The target was the lysozyme inhibitor LprI N-terminal domain-containing protein from the Rhizobium/Agrobacterium group.

Target sequence: MTSKLAAILLSGTLATTLLAPNLATPAAAASFDCERTDLAPDEKVICDTRVLNDADVKMVTTFDILTSLLAMGNRDKLREEQSAWLKKRQACGGDAACLTGAYEERMKQLNEAYEGLSRPL

Starting nanobody, numbered sequentially along the chain: DVQLVESGGGVVQPGGSLRLSCVASGYTFIAFLVGWYRQAPGKEREKVAHIDVFDKTNYADSAKGRFTISRDESKNTVYLQMNSLRPEDTAAYYCRALYGVKLTEYWGQGTLVTVSS

Predicted starting complex, target first:
């Protein structure tokens, strides 16, 4: 049968371009894809609240910069702290005040890692 | 790409005040570091002040106690409040910012400050 030609039409898997767009869009607004249908309660509030979305972008950008500047041991420590912090953020659920406090705490932790780095910018 | 536009320069008498603004466009991310630099005629460009992503400030000795750097993230704007201006503060003032994971350096075109009677 001509389903091999349908594989060309199954460039309608180009319709699965749904899979591609998520890589282009979410990085601009938050560290995760805000267009997902399976957002956790904390993620939904972050996506819906400009101040929290901005805080997330600020935090992730800062984290990425610091991981590029730190030596291997300190970089691994920073990543472990990020994972632990993420669990704390998730525990806030949809509580915006809790989430605000979580981002403030993480920025303090990132600042401490930055202060340990003796490098003129 | 990032564009930095300075404003707020002008002519002022000694003892006067000016507020400089540096407005960033072209990125949605906060700068890791934003600073003010100045260059007087015949002199090397020198740092005046900077503010980092943690809101920590640093001032050159010549600026301490007279100048204040601040940031309004909602406007993508960094300010330099200059008080008690002196003739030696006469210079072109430039905004410098570091953006992105590579800490790419951007400069504005400058704004002229003239302090004279």

All structures and binding effects described here were predicted, and none were measured.

The first candidate combined I30T and L33E in CDR1 with L103I in CDR3. The original I30 lay against target K58, L33 against target L121, and L103 against target I65 and L69. It scored far below the starting baseline and gave no reliable pose. Making two hydrophobic contact residues polar may have been costly, but the replacements were not separated.

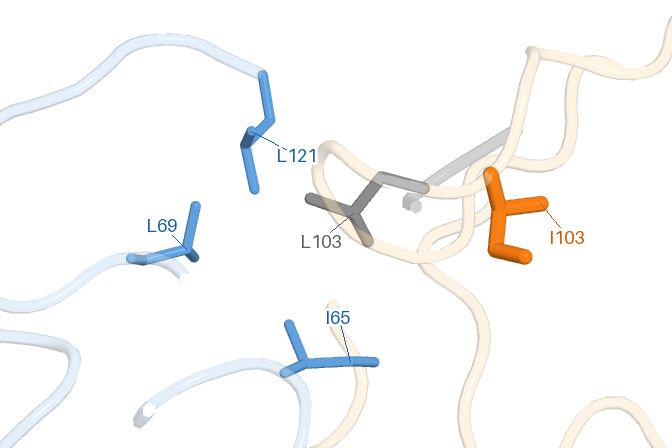
L103I overlaid on the earlier pose near target I65, L69 and L121, with the old side chain gray, the new one orange and target residues blue. Throughout, dashed lines are the polar contacts of just the one model drawn; the text counts only contacts that most of the models share.

Next came F32L, F54T and L103Y. F32 in CDR1 touched target I65, Y114 and L121, while F54 in CDR2 covered target T62, M107, L110, N111 and Y114. Predicted affinity was much lower, with no dependable binding geometry. Shrinking both rings probably left hydrophobic surface uncovered, though the tyrosine at L103's site could also have contributed.

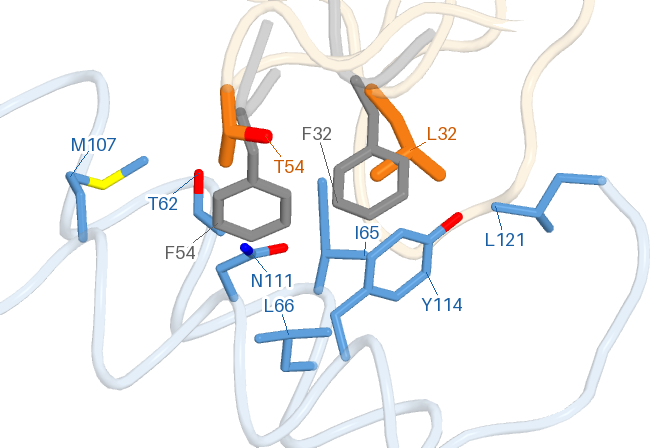
F54T and F32L overlaid on the earlier pose, with target T62, I65, M107 and Y114.

F32L was also paired with D52V and K56Y in CDR2. D52 only grazed target Y114, whereas K56 made a hydrogen bond to target N111 and a salt bridge to target E115. The modelled interaction got much weaker, and the placement was uncertain. Tyrosine cannot supply that salt bridge, which was one possible cost alongside the smaller residue at position 32.

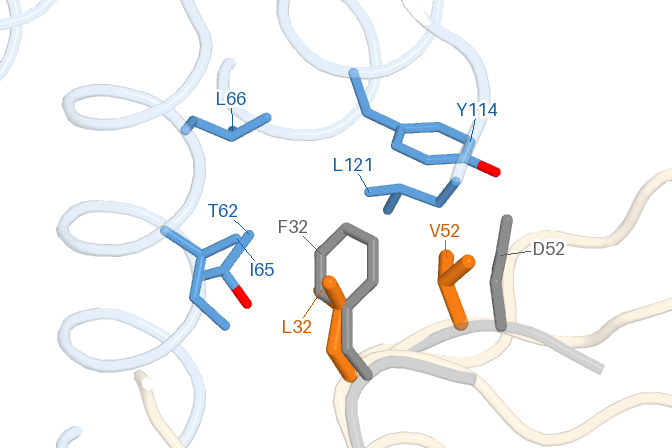
F32L and D52V, with target T62, I65, Y114 and L121.

Another candidate joined K56Y to V53W and R96L. V53 in CDR2 rested on target K58 and hydrogen-bonded to it through the backbone, and R96 in CDR3 brushed target L121. This scored far below the baseline, without a trustworthy complex. Crowding by tryptophan and the loss of two positive charges were both plausible causes.

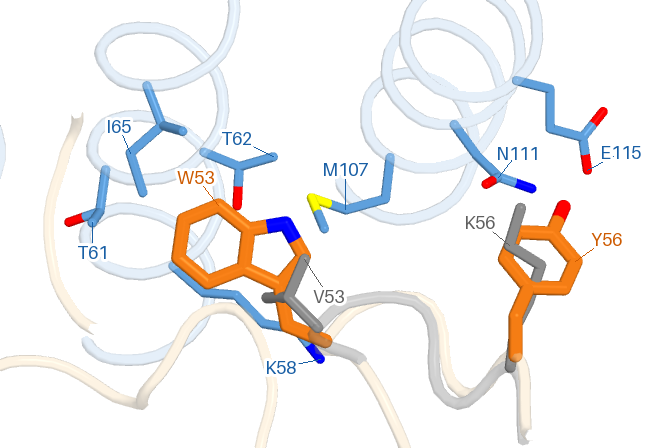
K56Y and V53W overlaid on the earlier pose, with target K58, T61, N111 and E115.

I30F, A31P and D52N followed. I30 contacted target K58, A31 had no lasting contact, and D52 skimmed target Y114. Predicted affinity was higher, and this became the baseline. F30 spread across target D54, V57 and K58, and F32 picked up target L66, while P31 and N52 added no contacts. The L33 contact, the V53 backbone hydrogen bond and the K56 salt bridge were lost. Broader packing by the ring may have outweighed those losses, although proline could also have helped by stiffening CDR1.

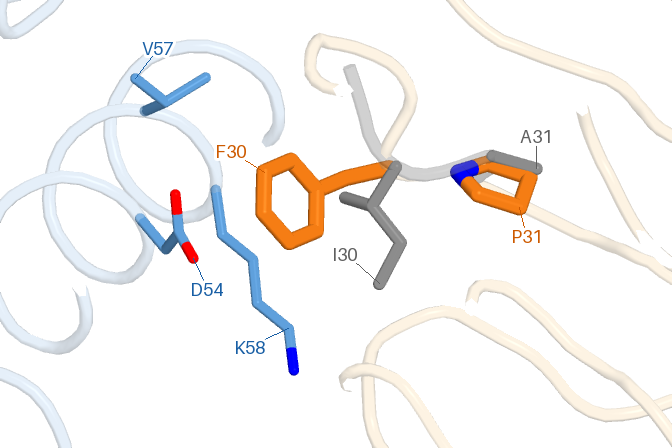
I30F and A31P, with target D54, V57 and K58.

On that background, Y27N, F30D and N52P were tried together. Y27 in CDR1 had no consistent partner, F30 covered target D54, V57 and K58, and N52 lightly touched target Y114. The candidate fell far below the baseline and could not be placed reliably. Aspartate would give up the ring's packing and bring negative charge near target D54, while proline might distort CDR2.

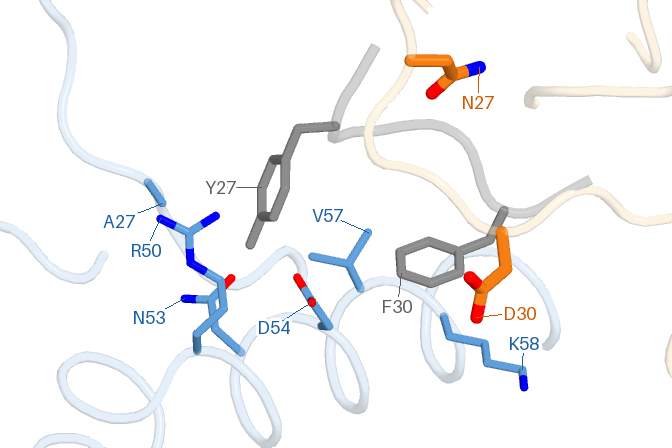
F30D and Y27N overlaid on the earlier pose, with target D54, V57 and K58.

F54L was tested alone, replacing the ring that met target T62, M107, L110, N111 and Y114. The modelled interaction got stronger, so the replacement was kept. L54 retained those partners except Y114 and added a backbone hydrogen bond to target N111. N52 also hydrogen-bonded to N111, F32 reached target T62, and L33 regained target L121. Meanwhile F30 lost target D54, F32 lost target L66, and L103 lost a contact with target L121. A smaller side chain that was still hydrophobic apparently let CDR2 settle into a better position against the helix.

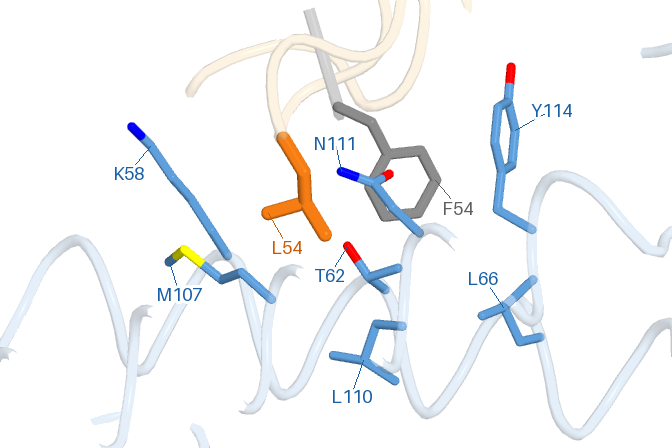
F54L, with target T62, M107, L110, N111 and Y114.

K102D reversed the charge of a CDR3 residue with no persistent target contact. Predicted affinity was much lower, and no convincing pose emerged. Direct contacts did not explain this result.

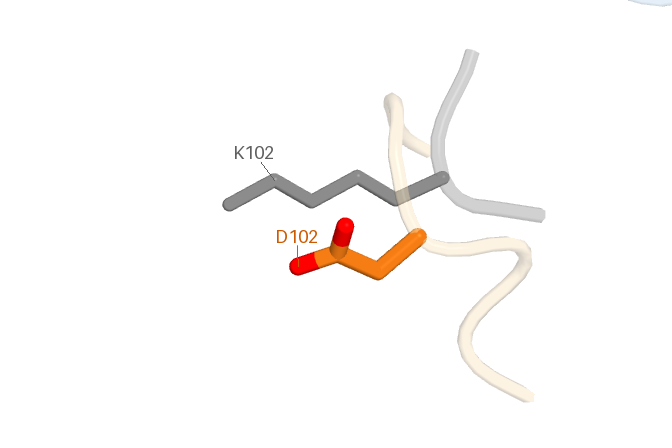
K102D overlaid on the earlier pose, with no target residue close enough to be drawn.

F32W enlarged the ring lying among target T62, I65, Y114 and L121. The candidate scored far below the baseline, with its position on the target unresolved. Since this was the only replacement, it suggested a closely fitted site with too little room for an indole.

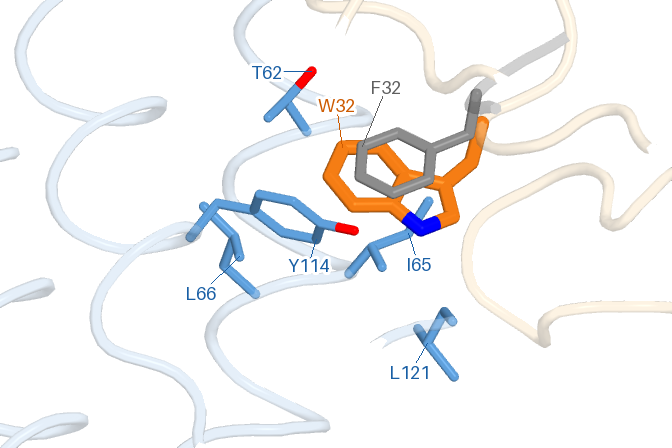
F32W, with target T62, I65, L66, Y114 and L121.

The next candidate carried F30L, N52I and L103F. In the baseline, F30 touched target K58, N52 hydrogen-bonded to target N111 and leaned on Y114, and L103 met target I65 and L69. The modelled interaction became much weaker, and the pose shifted. L30 kept K58, I52 kept only Y114, and F103 kept only L69. V53 gained target T61 and T62 and L54 gained target Y114, but F32 lost target T62 and Y114, and L33 lost target L121. Losing the hydrogen bond and unseating F32 probably outweighed the new packing.

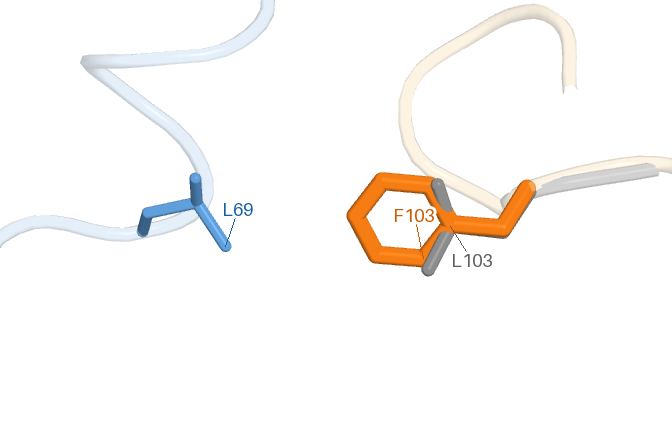
L103F beside target L69, with the old binder overlaid on the new pose.

F29I, F30L and L103K changed the CDR1 rings resting on target V57 and K58, respectively, and the leucine on target I65 and L69. Predicted affinity was far lower, and the model found no secure placement. Lysine would be a poor match for that hydrophobic patch, and removing the rings may have added to the cost.

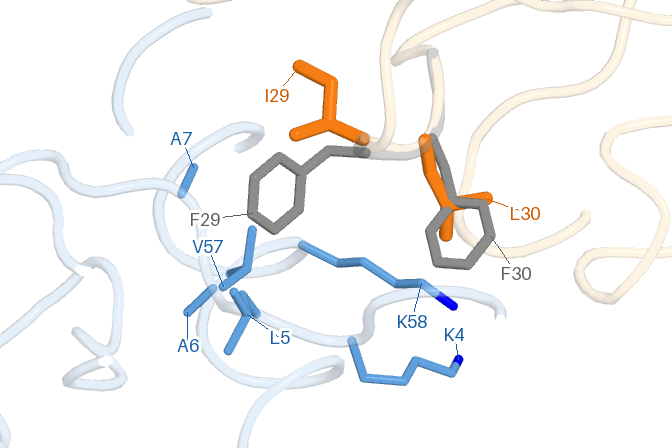
F29I and F30L overlaid on the earlier pose, with target residues including V57 and K58.

R96P replaced an arginine that by then hydrogen-bonded to the backbone of target L121. This single replacement scored far below the baseline and left the pose uncertain. Proline cannot donate that bond and may also have disturbed the base of CDR3.

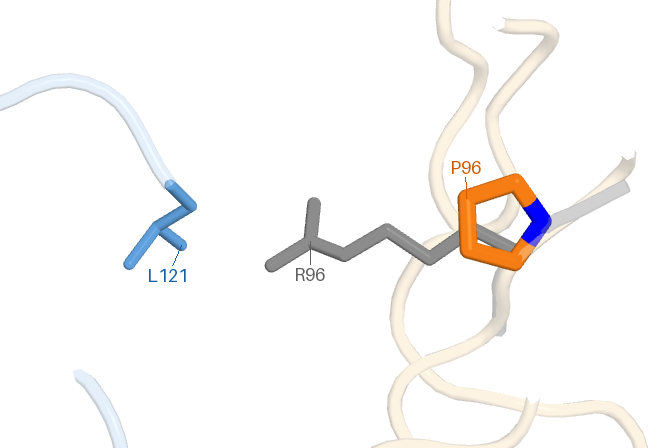
R96P overlaid on the earlier pose near target L121.

T28I, V53I and K102D were then combined. V53 lay on target K58, while T28 in CDR1 and K102 had no steady partners. Predicted affinity was higher, and all three were carried forward. I53 reached target T61 as well as K58, and F30 recovered target D54 and V57, while I28 and D102 made no regular contact. The extra methyl group at position 53 may have improved packing, but it was never tested alone. K102D had fared badly by itself, so its effect seemed to depend on context in a way the contacts did not explain.

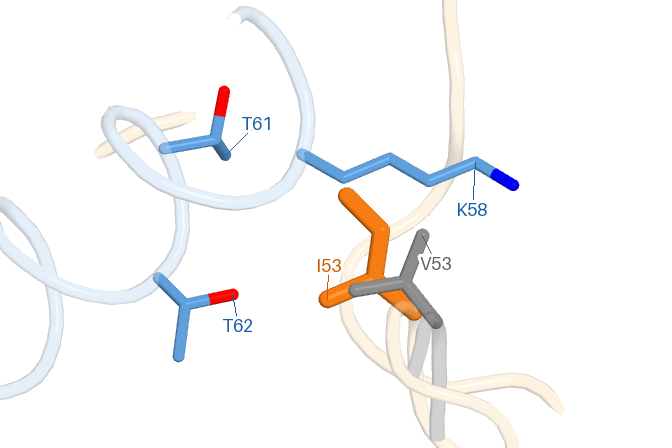
V53I, with target K58, T61 and T62.

H50I, R96W and L103W altered a CDR2 residue that grazed target L121, the arginine bonded to that residue's backbone, and the leucine on target I65 and L69. The modelled interaction got far weaker, with no credible pose. Two tryptophans may have crowded CDR3, and the arginine's hydrogen bond would be hard to preserve.

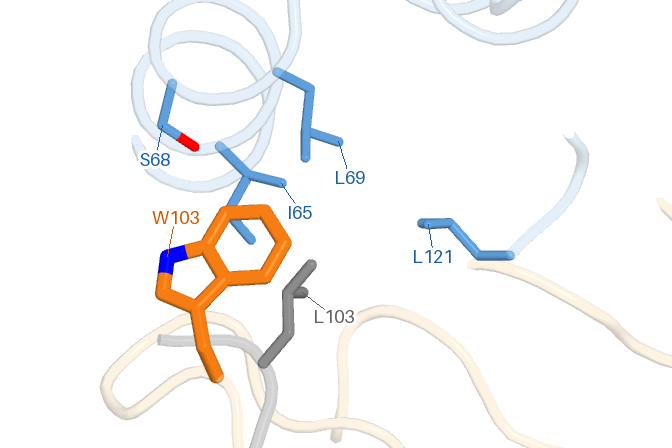
L103W overlaid on the earlier pose, with target I65, S68, L69 and L121.

I53Q and L54H came with R96F. I53 contacted target K58 and T61, L54 sat among target K58, T62, M107, L110 and N111, and R96 held the target L121 backbone. The candidate scored far below the new baseline and had no well-defined placement. More polar side chains probably suited the CDR2 site poorly, and phenylalanine could not replace the arginine's bond.

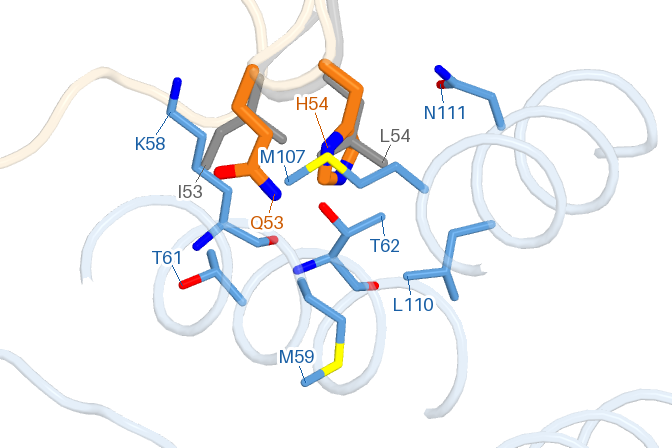
L54H and I53Q overlaid on the earlier pose, with target K58, T61, T62, M107 and L110.

F30Y, N52A and V101Y changed the ring on target D54, V57 and K58, the asparagine bonded to target N111, and a CDR3 valine brushing target D64, I65 and S68. Predicted affinity was much lower, and the binder moved. Y30 met target K58 and T61, A52 lost steady contact, and Y101 only skimmed target D64 and I65. I53 traded target K58 for I65, L54 gained target Y114, and K56 hydrogen-bonded to target N111, but F32 lost target T62 and Y114. As with N52I, loss of the asparagine's bond accompanied a displaced F32, suggesting that it helped fix the pose, although other replacements were present both times.

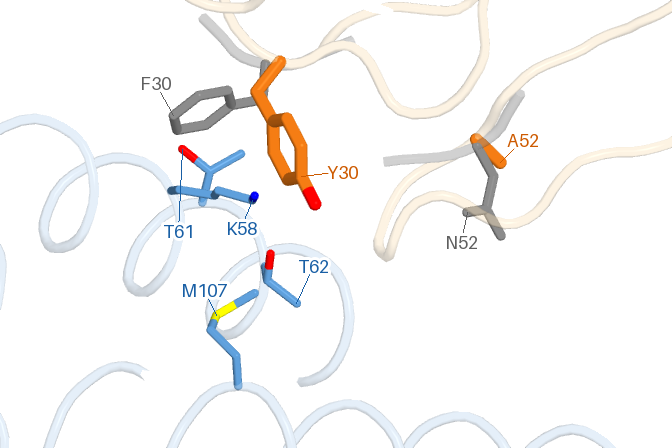
F30Y and N52A near target K58, T61, T62 and M107, with the old binder overlaid on the new pose.

The best design overall carried T28I, I30F, A31P, D52N, V53I, F54L and K102D. It scored far above the start and had a confidently predicted interface.

Its sequence was: DVQLVESGGGVVQPGGSLRLSCVASGYIFFPFLVGWYRQAPGKEREKVAHINILDKTNYADSAKGRFTISRDESKNTVYLQMNSLRPEDTAAYYCRALYGVDLTEYWGQGTLVTVSS

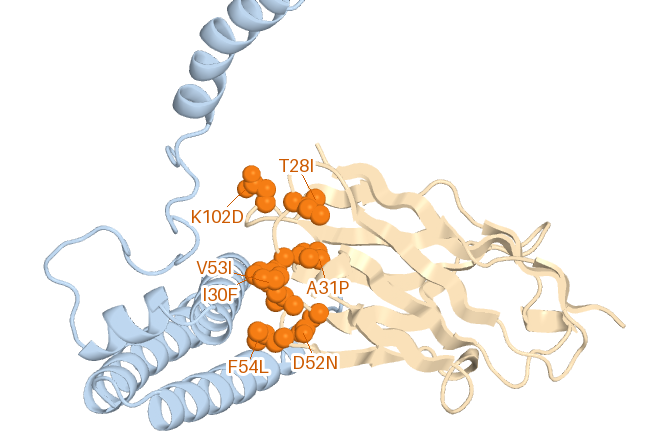
The final complex, with the target pale blue, the binder pale orange and side chains differing from the start as orange spheres.

The predictions favored closely fitted hydrophobic side chains against the target's helices. Phenylalanine suited binder position 30, over target D54, V57 and K58, and position 32, among target T62, I65, Y114 and L121. Medium aliphatic residues suited the other sites: I53 on target K58 and T61, L54 by target M107 and L110, L33 on target L121, and L103 on target I65 and L69. Around that core, the favored design kept N52 and the L54 backbone hydrogen-bonded to target N111, and R96 to the target L121 backbone. Salt bridges joined K56 to target E115 and framework E73 to target K58, despite the like charge of binder R71 nearby.

The clearest replacements to avoid, each tested alone, were F32W and R96P, and K102D could not be counted as helpful by itself. The predictions also disfavored polar residues at the hydrophobic contacts, removing the amide of N52 and replacing L103, although that evidence came only from combined replacements.